# Mutating a minibinder against integration host factor subunit alpha

The target is bacterial integration host factor subunit alpha: MTLTKADLIQQVYKKHEGLTKAQATESVEAFLRISKDALISGSDLLLSGFGKFNVKDKSSRRGRNPQTGDELTLEARRVVTFKPSGILRDKINA

The starting design is a 79-residue minibinder: SEILEIIFKFDLKGGPKTFTVKISKDNAKESLEEFLKEVKKDPNPIIPEAVAISLSFVILVFLPDQAEELLKIIKDFLN

Folding the sequences together gives this model.
Amino acid sequence: MTLTKADLIQQVYKKHEGLTKAQATESVEAFLRISKDALISGSDLLLSGFGKFNVKDKSSRRGRNPQTGDELTLEARRVVTFKPSGILRDKINA
Amino acid sequence: SEILEIIFKFDLKGGPKTFTVKISKDNAKESLEEFLKEVKKDPNPIIPEAVAISLSFVILVFLPDQAEELLKIIKDFLN
């Protein structure tokens, strides 16, 4: 199953009696924002039973193409790392 | 232009296995399609599924403006 924002909102809306669709949307958007903020601040994000995410921001740097000797610039990038944990890791290795 | 690099690290019985995709605004669709084709070659069917779910989450969190387009690609690839 592919994870989409619309799917998340629909599941929250379906499973919580008394929530409006607007409130379900707001809750999903808050979860995504809080997750982003935690990861950017250097905290690991653990989704129990699934895996762990980590983020590092890499600044641009200069280097050389070893084949040509030409100067090159390695662009700044955001690096997100995922590792499975718990049940998922055991299933993959089973 | 900003680059989002996503690394999936699996500690398998046969040794570590790592998948990497780099997504920029200019080549996001092509990069994603090429990456998913490579992941699908893995003989363990849980690997493509785990990659698809975790990649979808990263896209939702870090690429919200492109999420609809990119997540459709992932959905189509798995179906």

All structures and outcomes here are computed predictions rather than measurements, and real binding may differ.

The binder's first strand pairs with the target's strand through backbone hydrogen bonds to R78, V80 and F82. Its second helix lies across a hydrophobic face, with F57 against target F31, L45 and F53, and F62 among target K36, L39, I40, V55, R78 and V80. At one edge, binder F10, I46 and I47 meet target I92. At the other, binder L60 and the third helix meet the target's N-terminal segment. Mutations always refer to the binder.

## Step 1: S1T, D11E, K13R, L78F

With S1T, D11E, K13R and L78F, predicted affinity is essentially unchanged. E11, ending the first strand, and R13, in the following loop, each add a hydrogen bond to target N93. T1 only grazes the target, and position 78 still makes no lasting contact. The starting design remains the current lead.

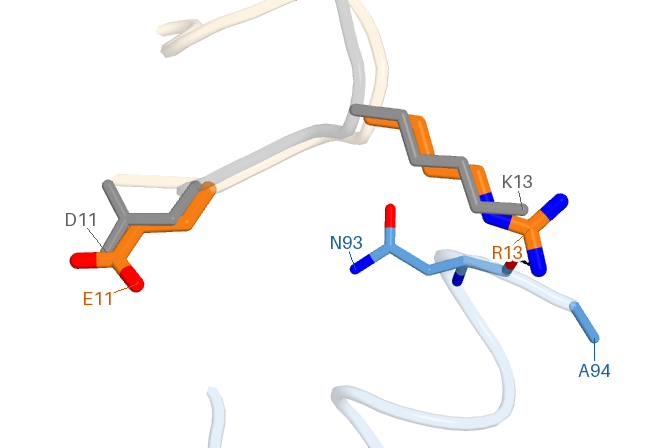
K13R and D11E beside target N93 and A94, with old side chains gray, new ones orange and target residues blue. Only one of the repeated predictions is pictured each time, with dashes for its possible hydrogen bonds; the description keeps to bonds found in a majority of the models.

## Step 2: F10Y, E49L, L60K

F10Y, E49L and L60K make the modelled interaction much weaker. Y10 keeps its contacts, and position 49 had little to lose. K60, however, gives up leucine's close fit against target L3, T4, K5 and L32. A positive charge beside target K5 is plausibly unfavorable, though it is not tested alone.

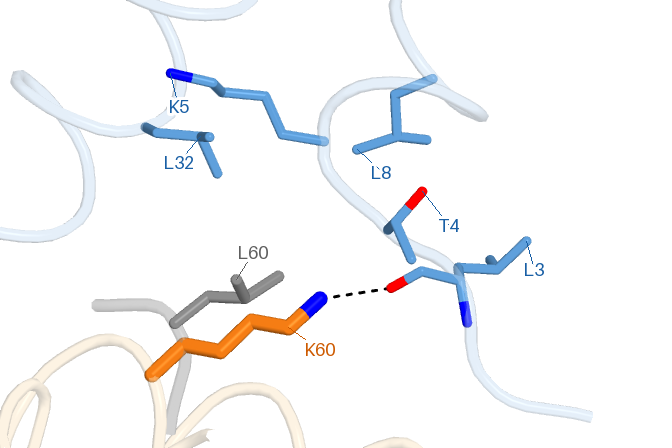
L60K with target L3, T4, K5 and L32.

## Step 3: I6W, I46Y, I47F, F57V

The variant carrying I6W, I46Y, I47F and F57V is predicted to bind far worse. It cannot be placed reliably, so its contacts are unknown. Valine probably underfills the space beside target F31, L45 and F53, while the new aromatics could crowd target V80 and I92 or disturb the binder's fold.

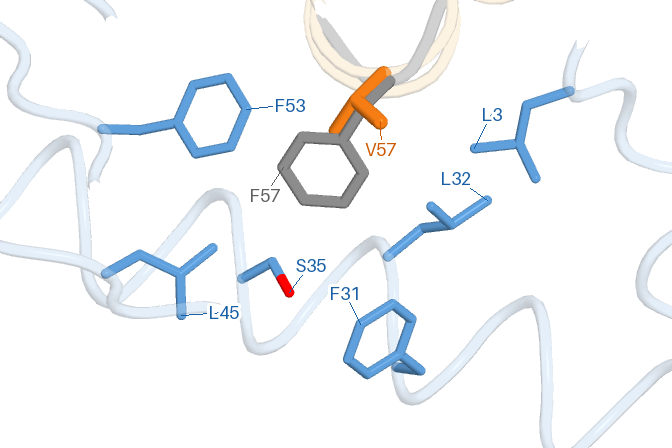
F57V overlaid on the earlier design's pose, near target F31, L45 and F53.

## Step 4: I3V, I7V, F57R

Predicted affinity decreases sharply with I3V, I7V and F57R. The shorter strand residues keep their backbone hydrogen bonds but lose contact with target E75 and V79. R57 lies against target F31, L47 and F50, and the binder shifts, losing contacts with the target's N-terminal segment. Placing a charge among hydrophobic side chains is the likeliest cost.

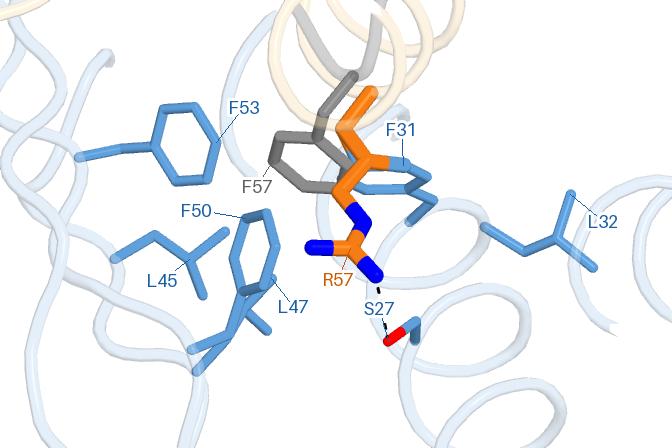
F57R among target F31, L45, L47, F50 and F53.

## Step 5: K13N, S56I, V58W

Together, K13N, S56I and V58W are predicted to weaken binding. N13 and I56 keep their target partners, N93 and L3. In the second helix, W58 reaches beyond target F53 and V80 to L39, V55 and T81, but binder S54 and I74 lose target F50 and T2, respectively. The large ring may prop the helix out of place.

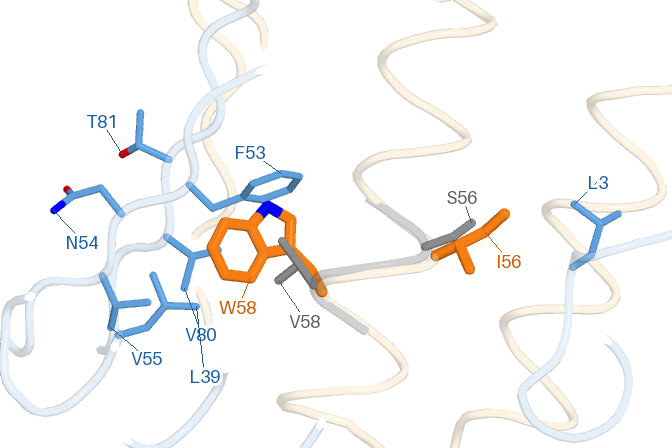
V58W and S56I with target L3, L39, F53, V55 and V80.

## Step 6: A50V, F62W

The modelled interaction gets weaker with A50V and F62W. V50 rests against target F82, L88 and I92, where alanine made only glancing contact with the target. W62 retains most of phenylalanine's neighbors but loses target I40. Tryptophan may fit this pocket less well, although either mutation could be responsible.

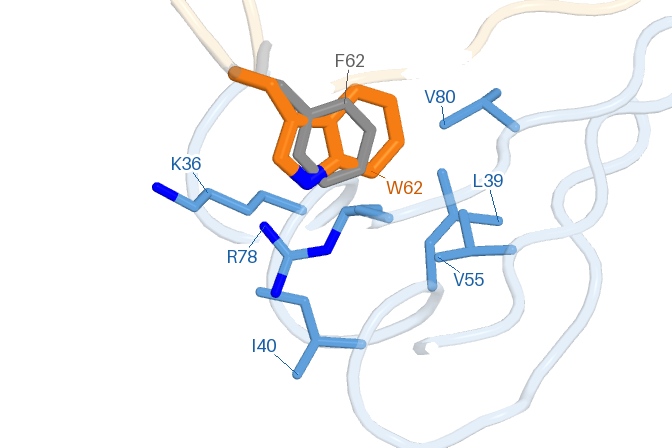
F62W among target K36, L39, I40, V55, R78 and V80.

## Step 7: I7T, K9E, L63M, L71Q

I7T, K9E, L63M and L71Q leave predicted affinity about where it was. E9 forms a salt bridge with target K83, and Q71 hydrogen-bonds to the backbone of target L3. Meanwhile, T7 loses target V79, binder L60 and I74 shed contacts, and M63 stays off the interface. The gains and losses may cancel.

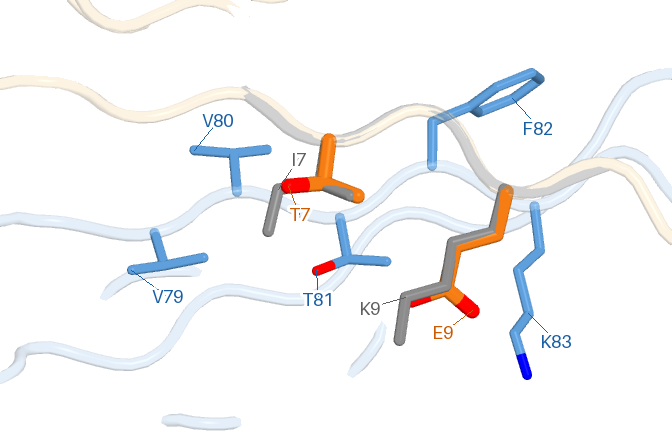
K9E and I7T along the target strand from V79 to K83.

## Step 8: L4A, E5D, I6M

The strand mutations L4A, E5D and I6M decrease predicted affinity. D5 preserves the salt bridge to target R77, and M6 gains contact with target F53 and V80. A4, though, hardly reaches target R78, and losing leucine's cover over that long side chain may outweigh the gain. The starting design is still the current lead.

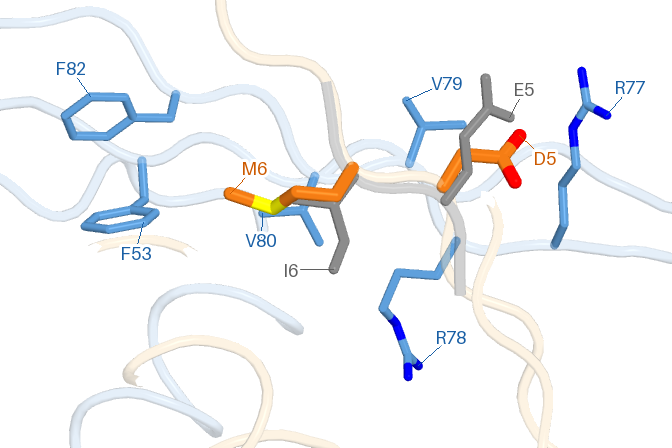
E5D and I6M with target F53, R77, R78 and V80.

## Step 9: A50T, I53N, V58T

With A50T, I53N and V58T, the design is predicted to bind better. All three lie in the second helix. T50 reaches target F82 and L88, N53 stays against target F50, and T58 keeps target V80 while releasing F53. Binder F57 also picks up target L47, suggesting that the helix settles a little differently. This becomes the current lead.

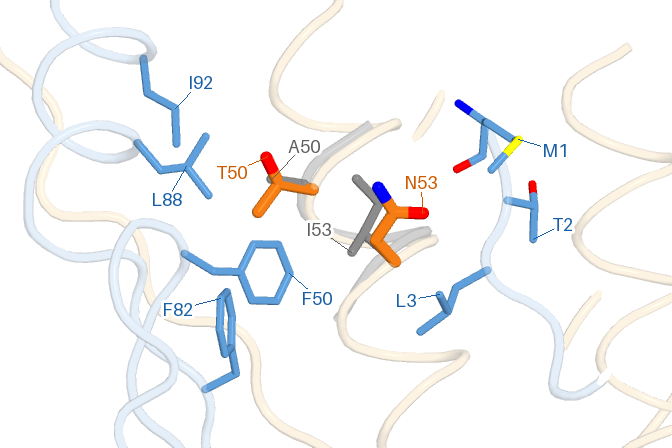
I53N and A50T with target L3, F50, F82 and L88.

## Step 10: I47W, L71H

Adding I47W and L71H is predicted to weaken binding greatly. H71 keeps target T4 and gains a hydrogen bond to the backbone of target L3. W47 loses isoleucine's contact with target I92, and nearby binder T50 comes away from target F82. Tryptophan may be too bulky for this end of the helix.

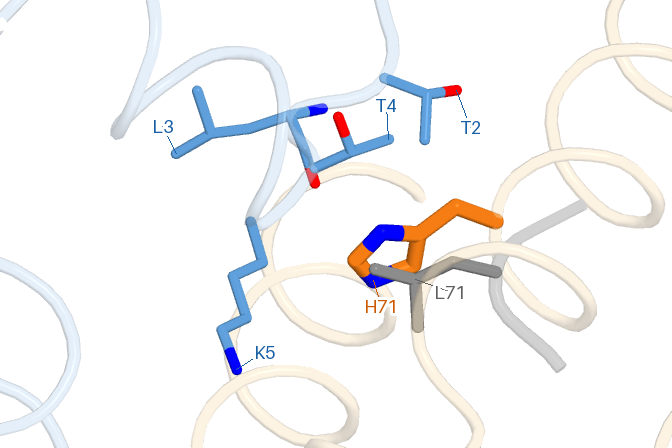
L71H beside target T2, L3, T4 and K5.

## Step 11: S1Q, E5M, K13T

S1Q, E5M and K13T bring a large decrease in predicted affinity. M5 maintains the strand pairing but cannot form glutamate's salt bridge to target R77. T13 retains only a backbone hydrogen bond to target N93, and Q1 merely brushes the surface. The missing charge pair is a likely cause, perhaps compounded by the looser loop contact.

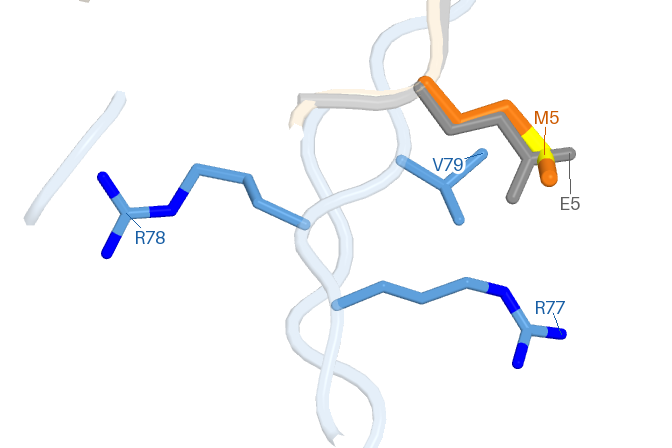
E5M beside target R77, R78 and V79.

## Step 12: L12Y, F57W

With L12Y and F57W, the modelled interaction gets weaker. Y12, in the loop, makes firmer contact with target I92. W57 keeps target L45 and F53 but trades F31 and L47 for S35 and L39, and binder K75 loses target T2. The pocket seems to favor phenylalanine's shape over a larger ring.

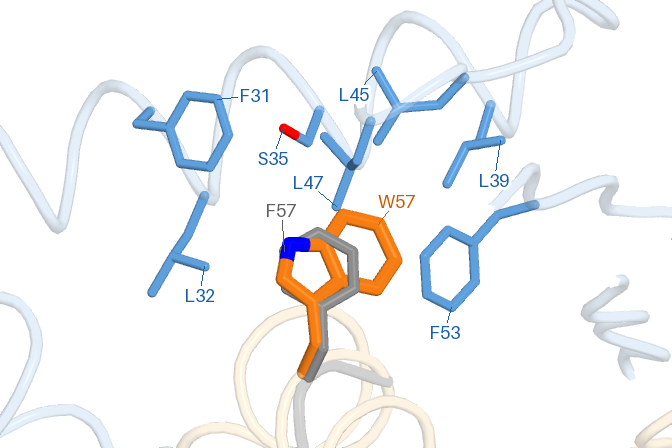
F57W among target F31, S35, L39, L45, L47 and F53.

## Step 13: S1G, N53L, T58V

Predicted affinity holds steady with S1G, N53L and T58V. G1 skims the target, L53 adds target L3, and V58 regains target F53, while binder F57 loses target L47. Polar side chains at 53 and 58 thus look dispensable, which hints that T50 matters in step 9 without isolating it. The current lead stands.

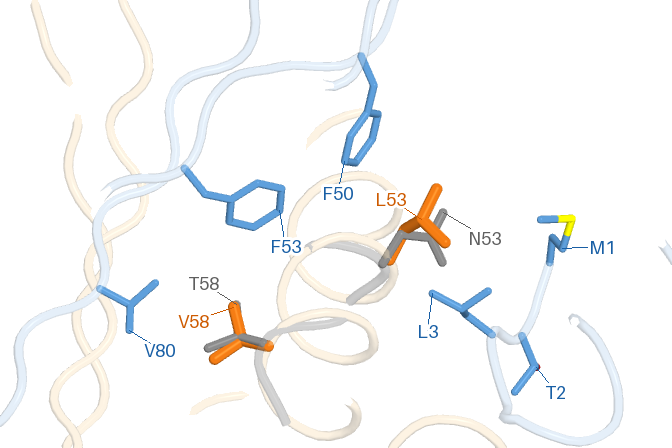
N53L and T58V with target L3, F50, F53 and V80.

## Step 14: I6M, K9R, S56Q, L60F

The combination of I6M, K9R, S56Q and L60F is predicted to bind much worse. No dependable arrangement of the complex emerges, so contacts cannot explain the loss. In the current lead, S56 meets target L3 and L60 meets target K5 and L32, and enlarging both might crowd that corner.

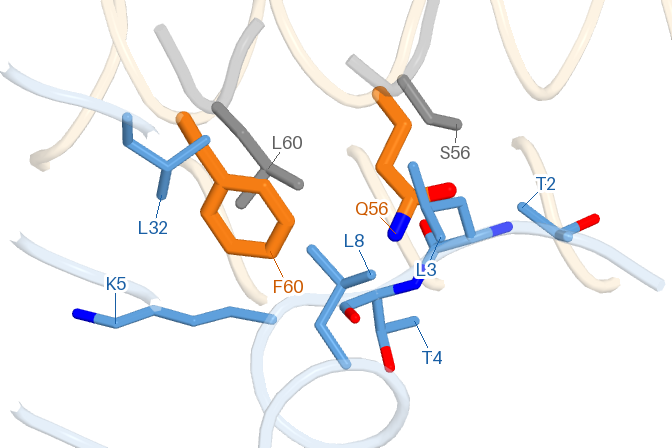
L60F and S56Q overlaid on the earlier design's pose, near target L3, K5 and L32.

## Step 15: I6L, K9H, I46F, F62L

Predicted affinity decreases with I6L, K9H, I46F and F62L. L6 gains contact with target V80, H9 loses target T81, and F46 keeps its partners, although binder I47 loses target I92. The clearest change is at 62, where leucine only skims the pocket that phenylalanine filled, probably leaving it poorly covered.

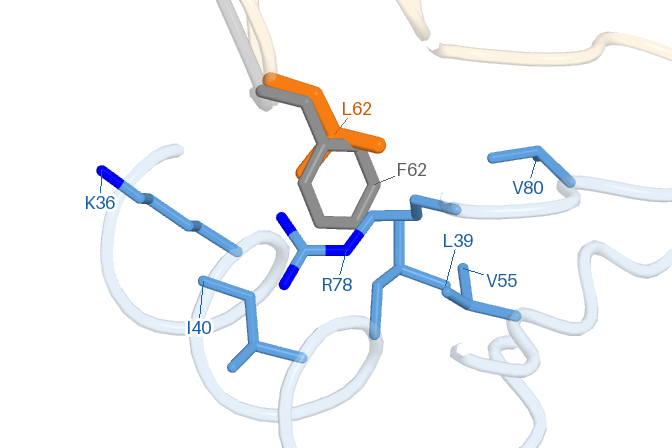
F62L with target K36, L39, I40, V55, R78 and V80.

## Step 16: I3V, F62D

I3V and F62D make the modelled interaction far weaker. The binder's placement becomes too uncertain to read contacts from. Aspartate is the natural suspect, since it puts a short, charged group where a ring covered target L39, I40, V55 and V80. I3V also appears in step 4, however, and cannot be cleared.

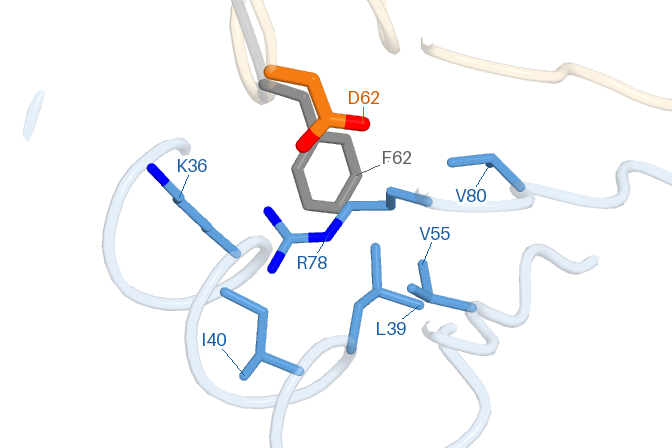
F62D overlaid on the earlier design's pose, near target L39, I40, V55 and V80.

## Step 17: I46E, S56L, L60Q

I46E, S56L and L60Q make little difference to predicted binding. E46 adds a salt bridge to target K91, and position 56 moves from target L3 to T4. Q60 exchanges contact with target L32 for hydrogen bonds to the backbone of target L3 and K5, while binder K75 loses target T2. Position 60 apparently tolerates a polar group, but these mutations are not kept.

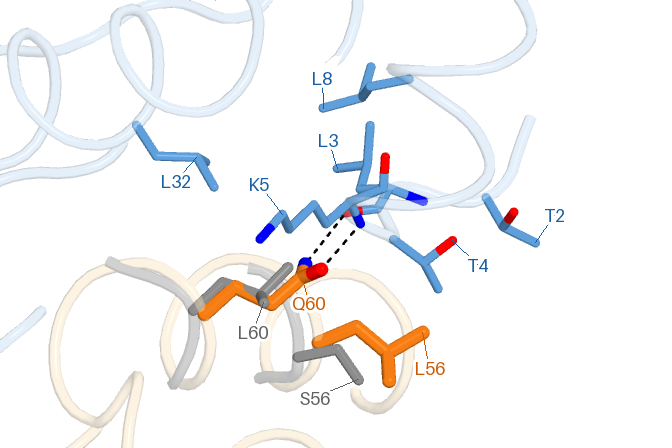
L60Q and S56L with target L3, T4, K5 and L32.

## Step 18: L60E, L71N

L60E and L71N increase predicted affinity. E60 keeps target K5 and L32, adds T4 and hydrogen-bonds to the K5 backbone. N71 stays against target T4, and binder K75 gains a salt bridge to target D7, though binder S56 loses target L3. Glutamate plausibly suits the free backbone NH groups at the start of the target's helix, consistent with the outcomes for glutamine and lysine. Both mutations enter the current lead.

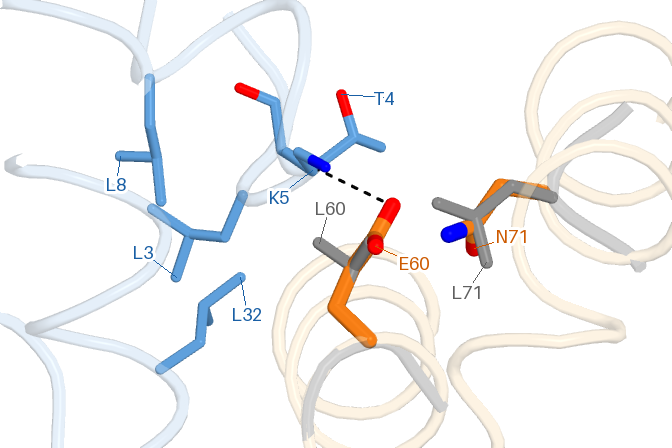
L60E and L71N with target L3, T4, K5 and L32.

## Step 19: K9E, I46K, P48Q, V61L

The modelled interaction gets stronger with K9E, I46K, P48Q and V61L. L61 reaches target L32, which binder E60 releases, and adds a backbone hydrogen bond to target K36. E9 keeps lysine's contacts without the salt bridge of step 7, while binder D11 gains target R89. K46 loses target K91, and Q48 stays off the interface. Leucine's longer reach is an appealing explanation, but no mutation is isolated, and all four are carried forward.

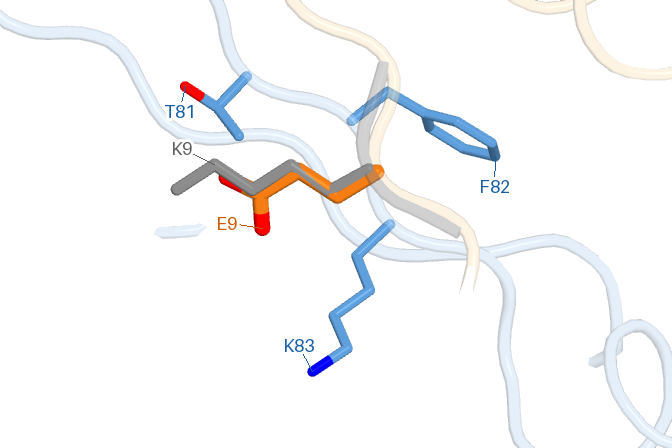
K9E beside target T81, F82 and K83.

## The final design

The best design combines steps 9, 18 and 19 and is predicted to bind far better than the start, with a confidently modelled interface. It carries K9E, I46K, P48Q, A50T, I53N, V58T, L60E, V61L and L71N.

Its sequence is: SEILEIIFEFDLKGGPKTFTVKISKDNAKESLEEFLKEVKKDPNPKIQETVANSLSFTIELFLPDQAEELNKIIKDFLN

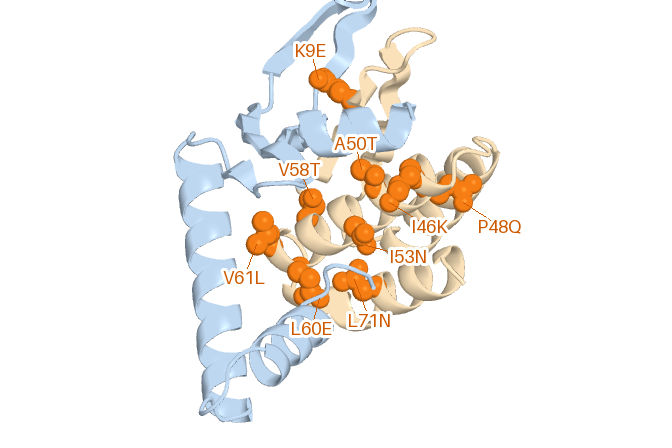
The final complex, with the target pale blue, the binder pale orange and side chains that differ from the start as orange spheres.

## What this target wants

The predictions favor a binder strand paired with target R78, V80 and F82, with an acidic residue at 5 facing target R77 and leucine at 4 covering target R78. On the second helix, they favor phenylalanine at both 57 and 62 to fill the hydrophobic pockets. Around these, moderate sizes fare best: isoleucine at 47 against target I92, threonine at 50 against target F82 and L88, threonine or valine at 58, and leucine at 61. At the target's N-terminal edge, they favor glutamate at 60 to accept a backbone hydrogen bond, alongside asparagine at 71 and lysine at 75 near target D7.

The changes to avoid are replacing either phenylalanine with a smaller, larger or charged residue, putting tryptophan at 47 or 58, putting lysine or phenylalanine at 60, and removing the acid at 5. Every step changes several residues, so each of these preferences is an inference.